# Reading a nanobody interface on a sugar transporter subunit

The target is subunit IIB of a PTS sugar transporter, part of a bacterial system that phosphorylates sugars as it imports them. The site spans helical surface and neighbouring loops, and the binder is a 117-residue nanobody.

Target sequence: MKILVVCGNGLGSSFIVEMNVKKALGELGIEADVSHTDLATSKTEPADYYIGSQDIITNLDDGNRKIIPLVNLLNQQELKDALQKHIVTEG

Starting nanobody: QVQLQESGGGLVQAGGSLRLSCAASGSISEIEVRGWYRQAPGKQRELVAVIYQDLLKDADSVKGRFTISRDNAKNTVYLQMDSLRPEDTAVYYCNAERINGEPLQYWGQGTQVTVSS

Structure prediction before any mutation:
Amino acid sequence: MKILVVCGNGLGSSFIVEMNVKKALGELGIEADVSHTDLATSKTEPADYYIGSQDIITNLDDGNRKIIPLVNLLNQQELKDALQKHIVTEG
Amino acid sequence: QVQLQESGGGLVQAGGSLRLSCAASGSISEIEVRGWYRQAPGKQRELVAVIYQDLLKDADSVKGRFTISRDNAKNTVYLQMDSLRPEDTAVYYCNAERINGEPLQYWGQGTQVTVSS
């Protein structure tokens, strides 16, 4: 399973969000490869799930991609809840 | 609005050390992720180090030599630069990001670091 963290500019915050995603996956016992990229590159990079802020990630919602939108990218509990909902519950 | 002020740059010989500081003022409750970037002549700007709470990441090119840290009471981040090499010569910029809600980025004006052989 591949999870792609999508950030607008690919700046330092994308590394921080990726680290938080990996931590949340570990706490949930979910195995996945996590990487990050900018929005432009994400449109051509295949992944099983795409995580990002609502404003950014909705640009990838074409009906064929599984998106996980977040309000607070740095909130660990929101992240765990979203991963549980979209990966575990909804598959 | 957030203002970032860098200090601590200058001329140093190879093997030497410098400590850069980046003080933030204004609407500081809106910034979450702090970082340092650098741009050498003719090259693209690159990440040097980034910090959020207890999470940090540094570039492979500076690993083991540079340390990012923060002083929350002074709302300041630091870049301790040890074992400096001529290849570290660049303008160093501090950065602050708000990634929740409307994403925003703030940049300092830059401070020159020059490492002589």
């Amino acid at each position: 399973m591949k999870i792609l963290v999508v950030c607008g500019n690919g700046l330092g915050s994308s590394f921080i969000v990726e680290m938080n995603v990996k931590k949340a996956l570990g706490e949930l016992g979910i195995e996945a490869d996590v990487s990050h990229t900018d929005l432009a590159t994400s449109k051509t990079e295949p992944a099983d799930y795409y995580i990002g802020s609502q404003d950014i990630i909705t640009n990838l919602d074409d009906g064929n991609r599984k998106i996980i939108p977040l309000v607070n990218l740095l909130n660990q509990q929101e992240l765990k809840d979203a991963l549980q909902k979209h990966i575990v519950t909804e598959g | 609005q957030v203002q970032l002020q860098e200090s601590g740059g200058g001329l140093v010989q190879a093997g030497g050390s410098l400590r850069l500081s980046c003080a933030a003022s204004g609407s500081i409750s809106e910034i979450e992720v702090r970082g340092w970037y650098r741009q050498a002549p003719g090259k693209q700007r690159e990440l040097v180090a980034v910090i959020y709470q207890d999470l940090l990441k540094d570039a492979d090119s500076v690993k083991g030599r540079f340390t990012i840290s923060r002083d929350n009471a002074k709302n300041t981040v630091y870049l301790q630069m040890d074992s400096l090499r001529p290849e570290d010569t660049a303008v160093y910029y501090c950065n602050a990001e708000r990634i929740n809600g409307e994403p925003l980025q703030y940049w300092g004006q830059g401070t020159q670091v020059t490492v002589s052989s």

All structures and binding effects here come from computation, not experiment. Numbering runs sequentially along each chain, without an antibody scheme. Substitutions are always in the binder, and each variant is compared with the parent sequence, the best design so far.

## 1. V50P and L55V

Problem: What do V50P and L55V do in CDR2?

Solution: Predicted affinity is far lower, with no reliable pose. V50 packs against target G12 and I16 in the parent, and L55 against target I16 and M19. Proline may distort the strand, while valine may fall short of the helix.

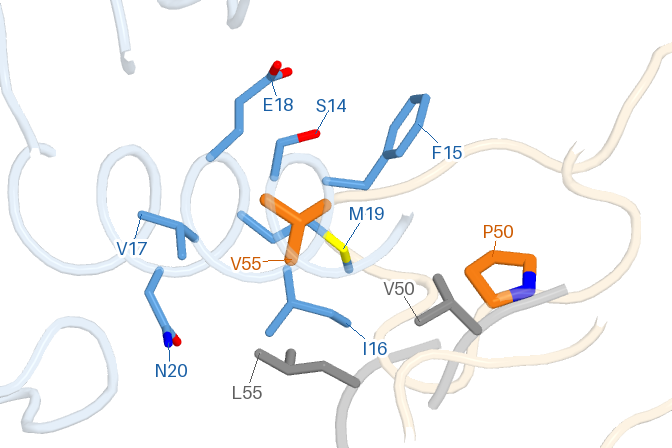
V50P and L55V overlaid on the parent's pose near target I16 and M19, with old side chains gray, new ones orange and target residues blue. Here and below, any dashes link polar atoms that lie close in one sampled model; only those that persist from model to model count as bonds in the text.

## 2. Y52P and L55V

Problem: What if L55V accompanies Y52P?

Solution: The modelled interface deteriorates sharply, and placement becomes uncertain. The parent's Y52 lies against target I16 and L74. Both variants so far combine L55V with proline, so their effects cannot be separated.

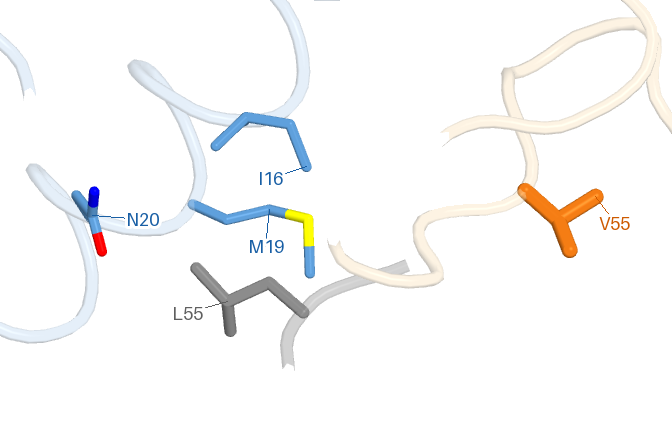
L55V overlaid on the parent's pose beside target I16, M19 and N20.

## 3. V33P and N100D

Problem: How do V33P in CDR1 and N100D in CDR3 fare?

Solution: The predicted effect is strongly negative, leaving no trustworthy pose. V33 normally touches target S13, and N100 hydrogen-bonds to target N72 and the L73 backbone. Aspartate lacks the amide's donor group, which may matter here.

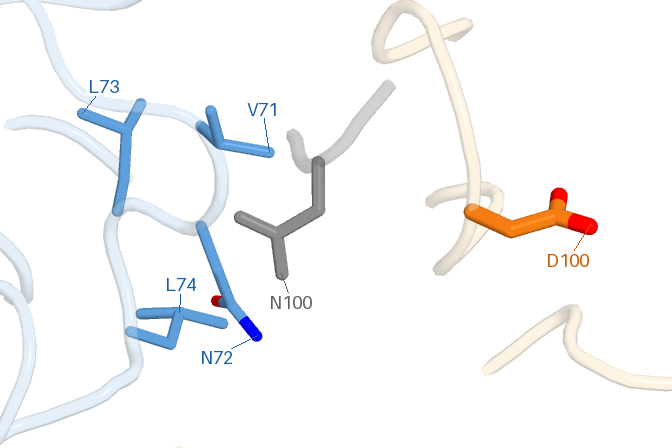
N100D overlaid on the parent's pose beside target N72 and L73.

## 4. E102P and Q105N

Problem: What follows from E102P and Q105N in CDR3?

Solution: Predicted affinity is higher, and this becomes the parent sequence. P102 grazes target D55, where glutamate had no steady contact. N105 keeps the packing on target L11 and adds a hydrogen bond to target N9. Binder E97 and the R98 backbone also bond to that asparagine, and P103 meets target G8. Proline may steady the loop, though neither substitution is isolated.

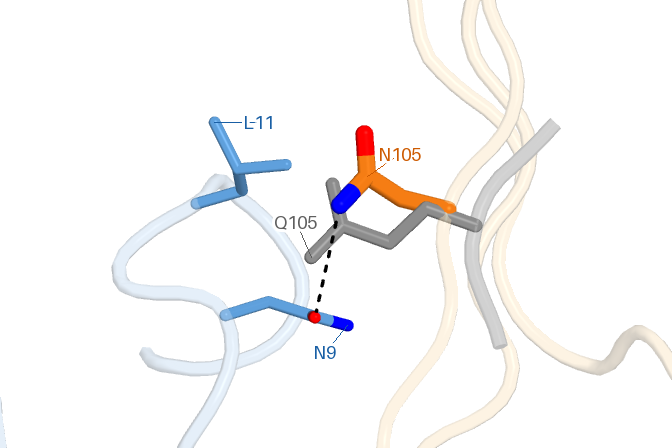
Q105N beside target N9 and L11.

## 5. N100D and P103V

Problem: How does N100D behave alongside P103V?

Solution: The pair is predicted to impair binding. D100 loses the bonds to target N72 and L73. V103 only brushes target N9, whereas proline packed on target G8 and I56. Binder I99 also leaves target L73, suggesting a loosened CDR3.

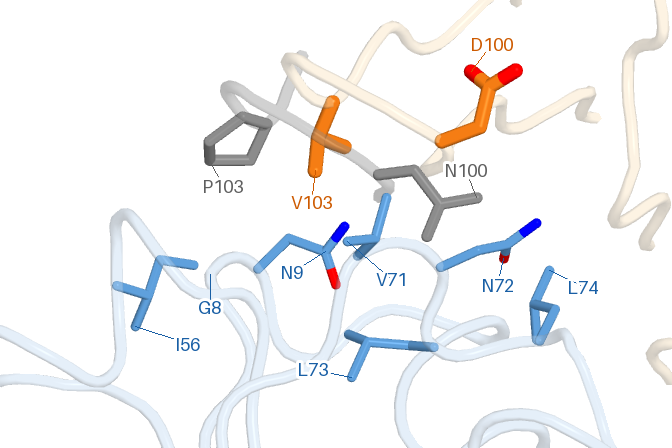
N100D and P103V with target G8, N9, I56, N72 and L73.

## 6. Y52F and N105F

Problem: What happens with Y52F and N105F?

Solution: Predicted affinity is lower. F52 keeps tyrosine's contacts with target I16 and L74. F105 packs on target N9 and L11, but its side chain cannot hydrogen-bond. Binder E97 and R98 also lose their bonds to target N9, a plausible source of the cost.

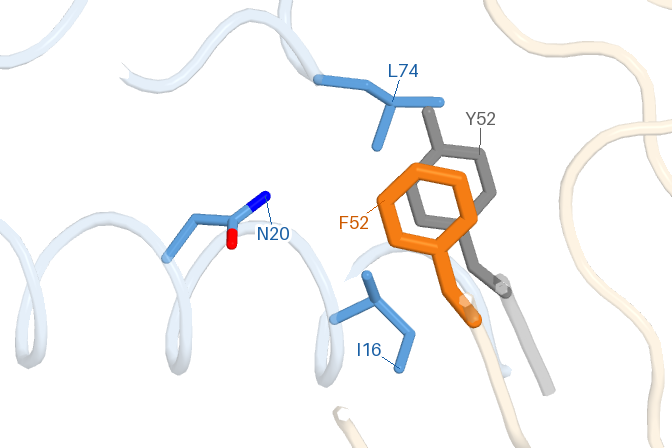
Y52F beside target I16, N20 and L74.

## 7. Y52F, L55Y and G101Y

Problem: What comes of Y52F, L55Y and G101Y together?

Solution: The modelled interface deteriorates severely, without a dependable pose. Tyrosines replace a leucine lying on target I16 and M19 and a glycine skimming target S53 and D55. Crowding is possible, but unproven.

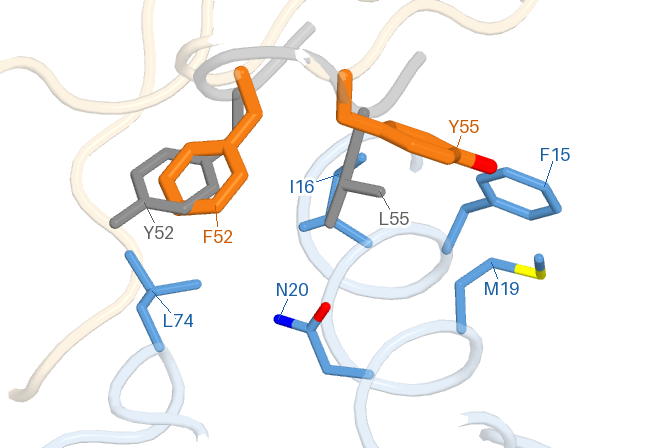
L55Y and Y52F near target I16, M19 and L74.

## 8. Y52P, L104T and N105H

Problem: Where do Y52P, L104T and N105H lead?

Solution: Predicted affinity falls steeply, and no convincing pose emerges. In the parent, N105 and the L104 backbone both bond to target N9. The substitutions may disturb those bonds, or proline may again strain CDR2.

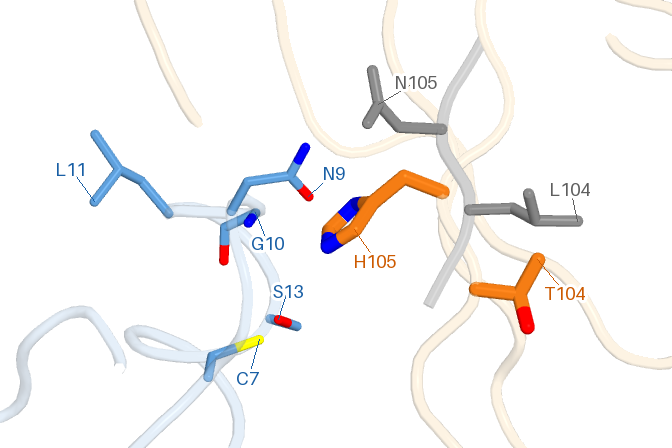
N105H and L104T near target N9 and L11.

## 9. L55M and R98Q

Problem: What is the effect of L55M with R98Q?

Solution: Predicted affinity is essentially unchanged, so the parent stays. Flexible, hydrophobic M55 retains target I16 and M19 and reaches target N20. Q98 preserves the bond to target N9, which comes from the backbone and so need not depend on arginine.

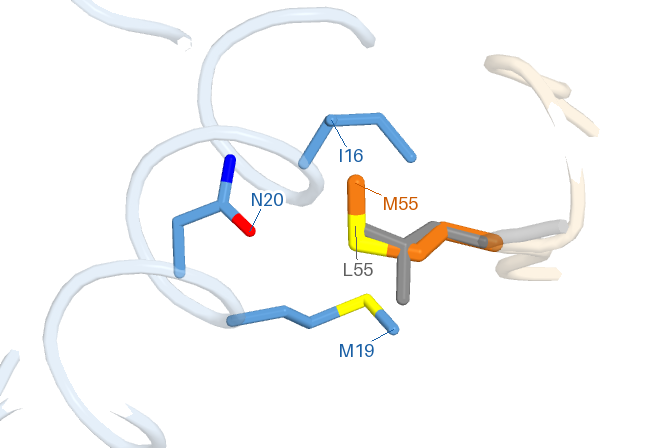
L55M beside target I16, M19 and N20.

## 10. L56I and G101Y

Problem: How does G101Y fare with L56I?

Solution: The predicted effect is about neutral, and neither is kept. Position 56 remains peripheral, grazing target M19. Y101 packs on target D55, perhaps offsetting the loss of P103's packing and R98's backbone bond. G101Y alone therefore seems unlikely to explain variant 7.

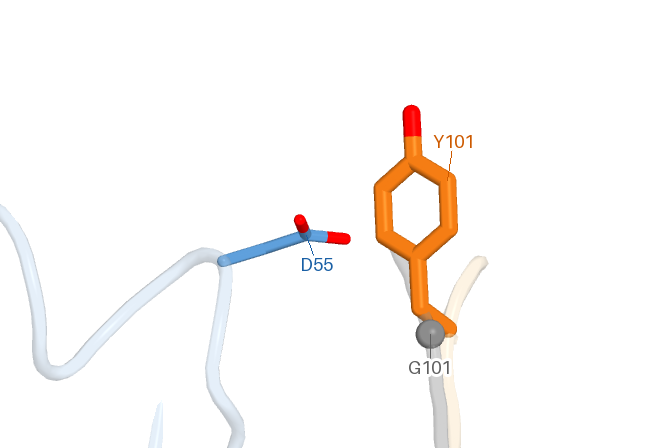
G101Y beside target D55.

## 11. E32D, E97L and P103L

Problem: What do E32D, E97L and P103L bring?

Solution: They are predicted to impair binding greatly, and the pose is unresolved. E97 normally bonds to target N9 and to both the side chain and backbone of target S13, which leucine cannot do. E32's packing on target L74 and P103's on target G8 and I56 are also at stake.

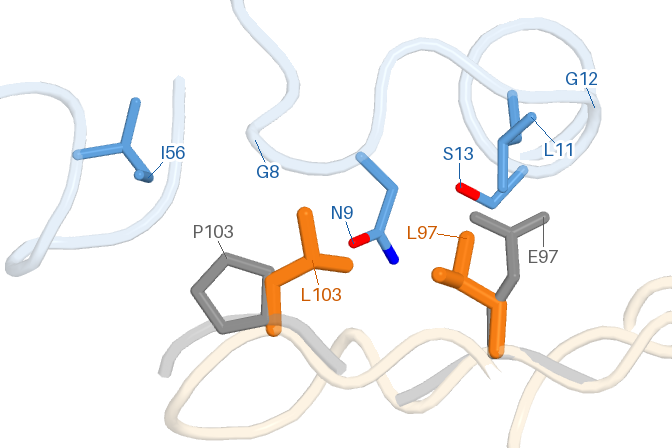
E97L and P103L overlaid on the parent's pose near target G8, N9, S13 and I56.

## 12. N95W, R98T and N100I

Problem: How does CDR3 respond to N95W, R98T and N100I?

Solution: Predicted affinity is much lower, with no settled placement. Isoleucine cannot reproduce N100's side-chain bonding at target N72 and L73. Tryptophan also adds considerable bulk where N95 just reaches target L11, so the cause remains open.

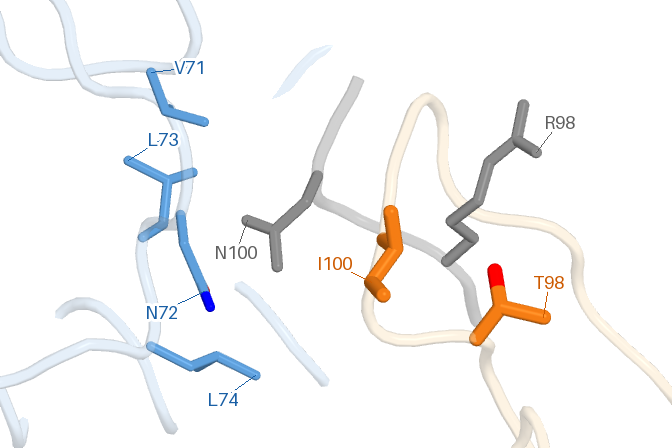
N100I and R98T, with target V71 through L74.

## 13. P103L and L104D

Problem: What about the neighbours P103L and L104D?

Solution: The modelled interface deteriorates. L103 gives up target I56 and scarcely meets target G8. Binder positions 104 and 98 both lose their backbone bonds to target N9. A new bond from E97 to the target G12 backbone apparently cannot compensate.

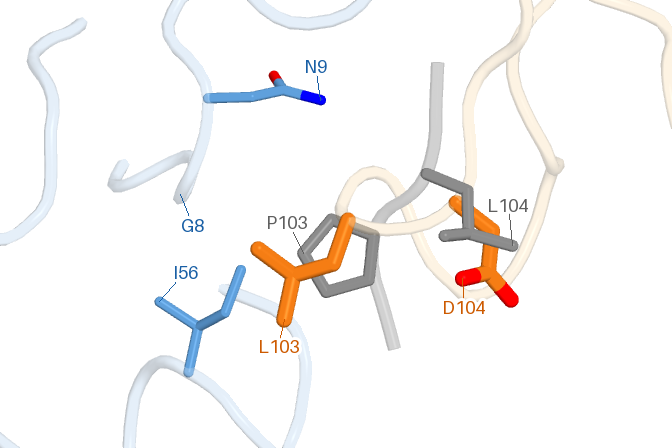
P103L and L104D near target G8, N9 and I56.

## 14. Y52G and N105Q

Problem: What results from Y52G and N105Q?

Solution: The predicted effect is positive, giving a new parent sequence. G52 has little contact with target I16 and L74, but binder Q53 now packs on target L74, L55 shifts from target I16 to N20, and K57 reaches target M19. Removing the ring may let CDR2 resettle. The restored Q105 keeps target L11 without bonding to target N9, so that bond appears dispensable.

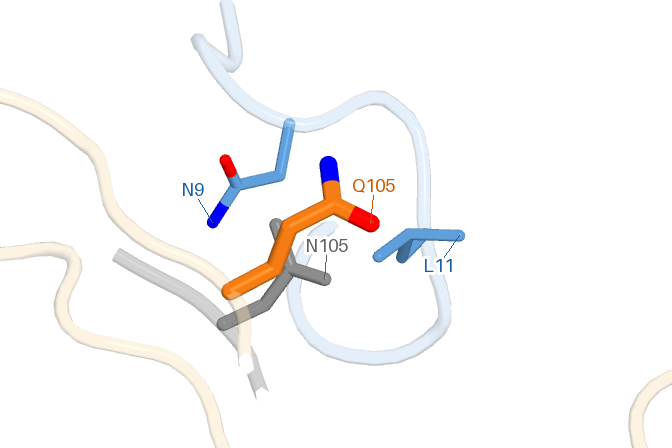
N105Q beside target N9 and L11.

## 15. L55F and P103R

Problem: How do L55F and P103R compare with this parent?

Solution: The predicted effect is heavily negative, and no credible pose remains. A rigid ring replaces leucine against target M19 and N20, and a long, charged chain replaces proline against target G8 and I56. Either could fit poorly.

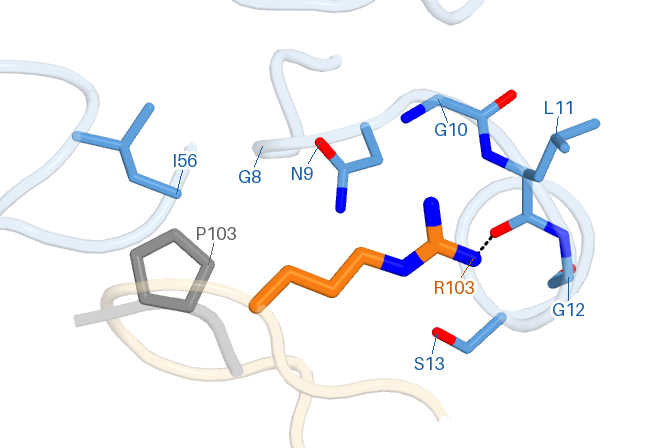
P103R near target G8, N9 and I56.

## 16. E32R and N100H

Problem: What changes with E32R and N100H?

Solution: Predicted affinity drops sharply, leaving the pose in doubt. E32 now hardly touches target L74, whereas N100 still bonds to target N72 and L73. Histidine may miss that geometry, although the charge reversal could contribute.

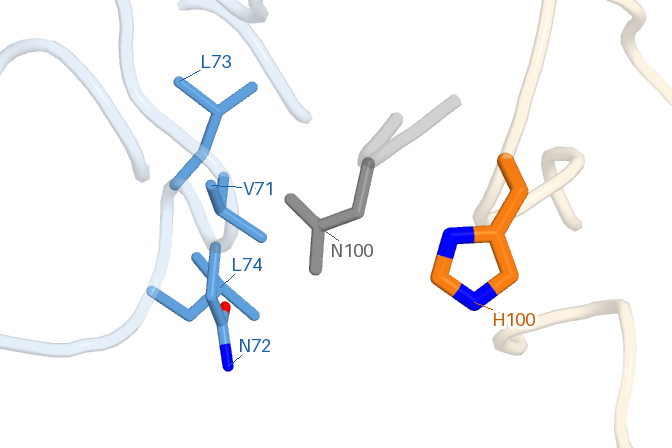
N100H overlaid on the parent's pose beside target N72 and L73.

## 17. Q53E, D58Y and L104A

Problem: What do Q53E, D58Y and L104A do together?

Solution: The modelled interface improves, and all three are carried forward. E53 still packs on target L74, position 58 still lacks a steady contact, and A104 keeps the backbone bond to target N9. Binder L55 regains target I16 as K57 leaves target M19. These contacts do not clearly explain the gain.

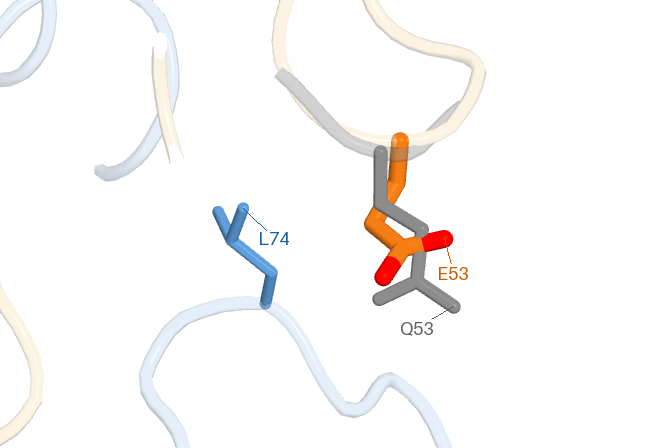
Q53E beside target L74.

## 18. E32I, V33Q and I51V

Problem: What is the outcome of E32I, V33Q and I51V?

Solution: The set is predicted to impair binding severely, with no reliable pose. E32 and I51 make only glancing contacts, while V33 packs on target S13. Glutamine may be too long there, but it is not tested alone.

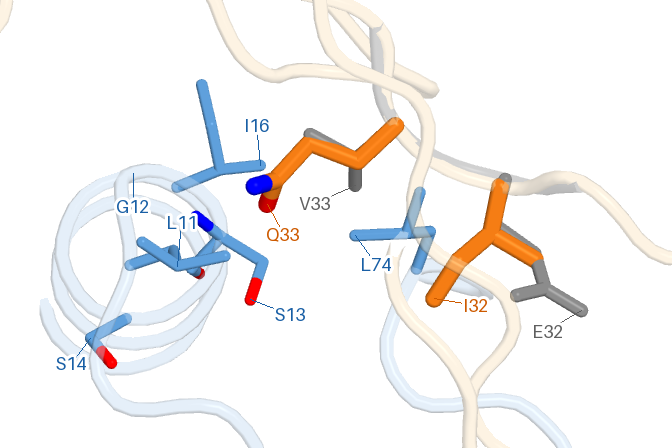
V33Q and E32I overlaid on the parent's pose near target S13, I16 and L74.

## What the target wants

Variant 17 is the best design, with a confidently modelled interface and far higher predicted affinity than the start. It carries Y52G, Q53E, D58Y, E102P and L104A.

Final nanobody: QVQLQESGGGLVQAGGSLRLSCAASGSISEIEVRGWYRQAPGKQRELVAVIGEDLLKYADSVKGRFTISRDNAKNTVYLQMDSLRPEDTAVYYCNAERINGPPAQYWGQGTQVTVSS

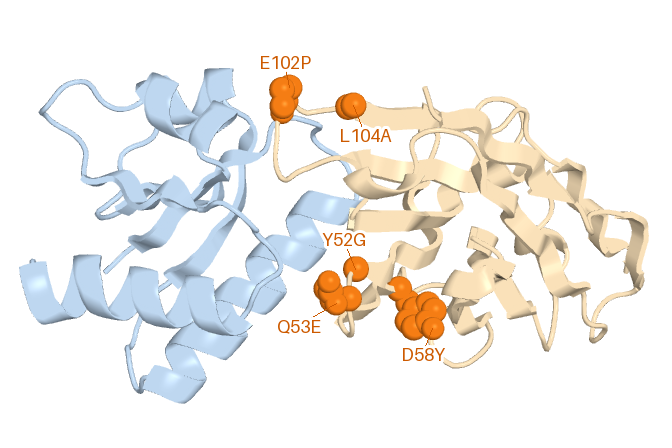
The final complex, with the target pale blue, the binder pale orange and side chains that differ from the start as orange spheres.

The predictions favor a CDR3 that combines hydrogen bonding with compact packing. Binder E97 bonds to target N9 and S13, N100 to target N72 and L73, and the backbones of 98 and 104 to target N9. Hydrophobic I99 covers target L73 and L74, while P102 meets target D55 and P103 meets target G8 and I56.

Binder Y37, Q105 and W107 surround target L11. Aliphatic V33, L47, V50 and L55 cover the target helix from G12 to N20, with methionine tolerated at 55. Glycine at 52 accompanies a CDR2 in which residue 53 reaches target L74.

The predictions discourage replacing V33, E97, N100 or P103, placing proline at 50 or 52, and putting valine or an aromatic ring at 55. Every variant combines substitutions, so these preferences remain inferences.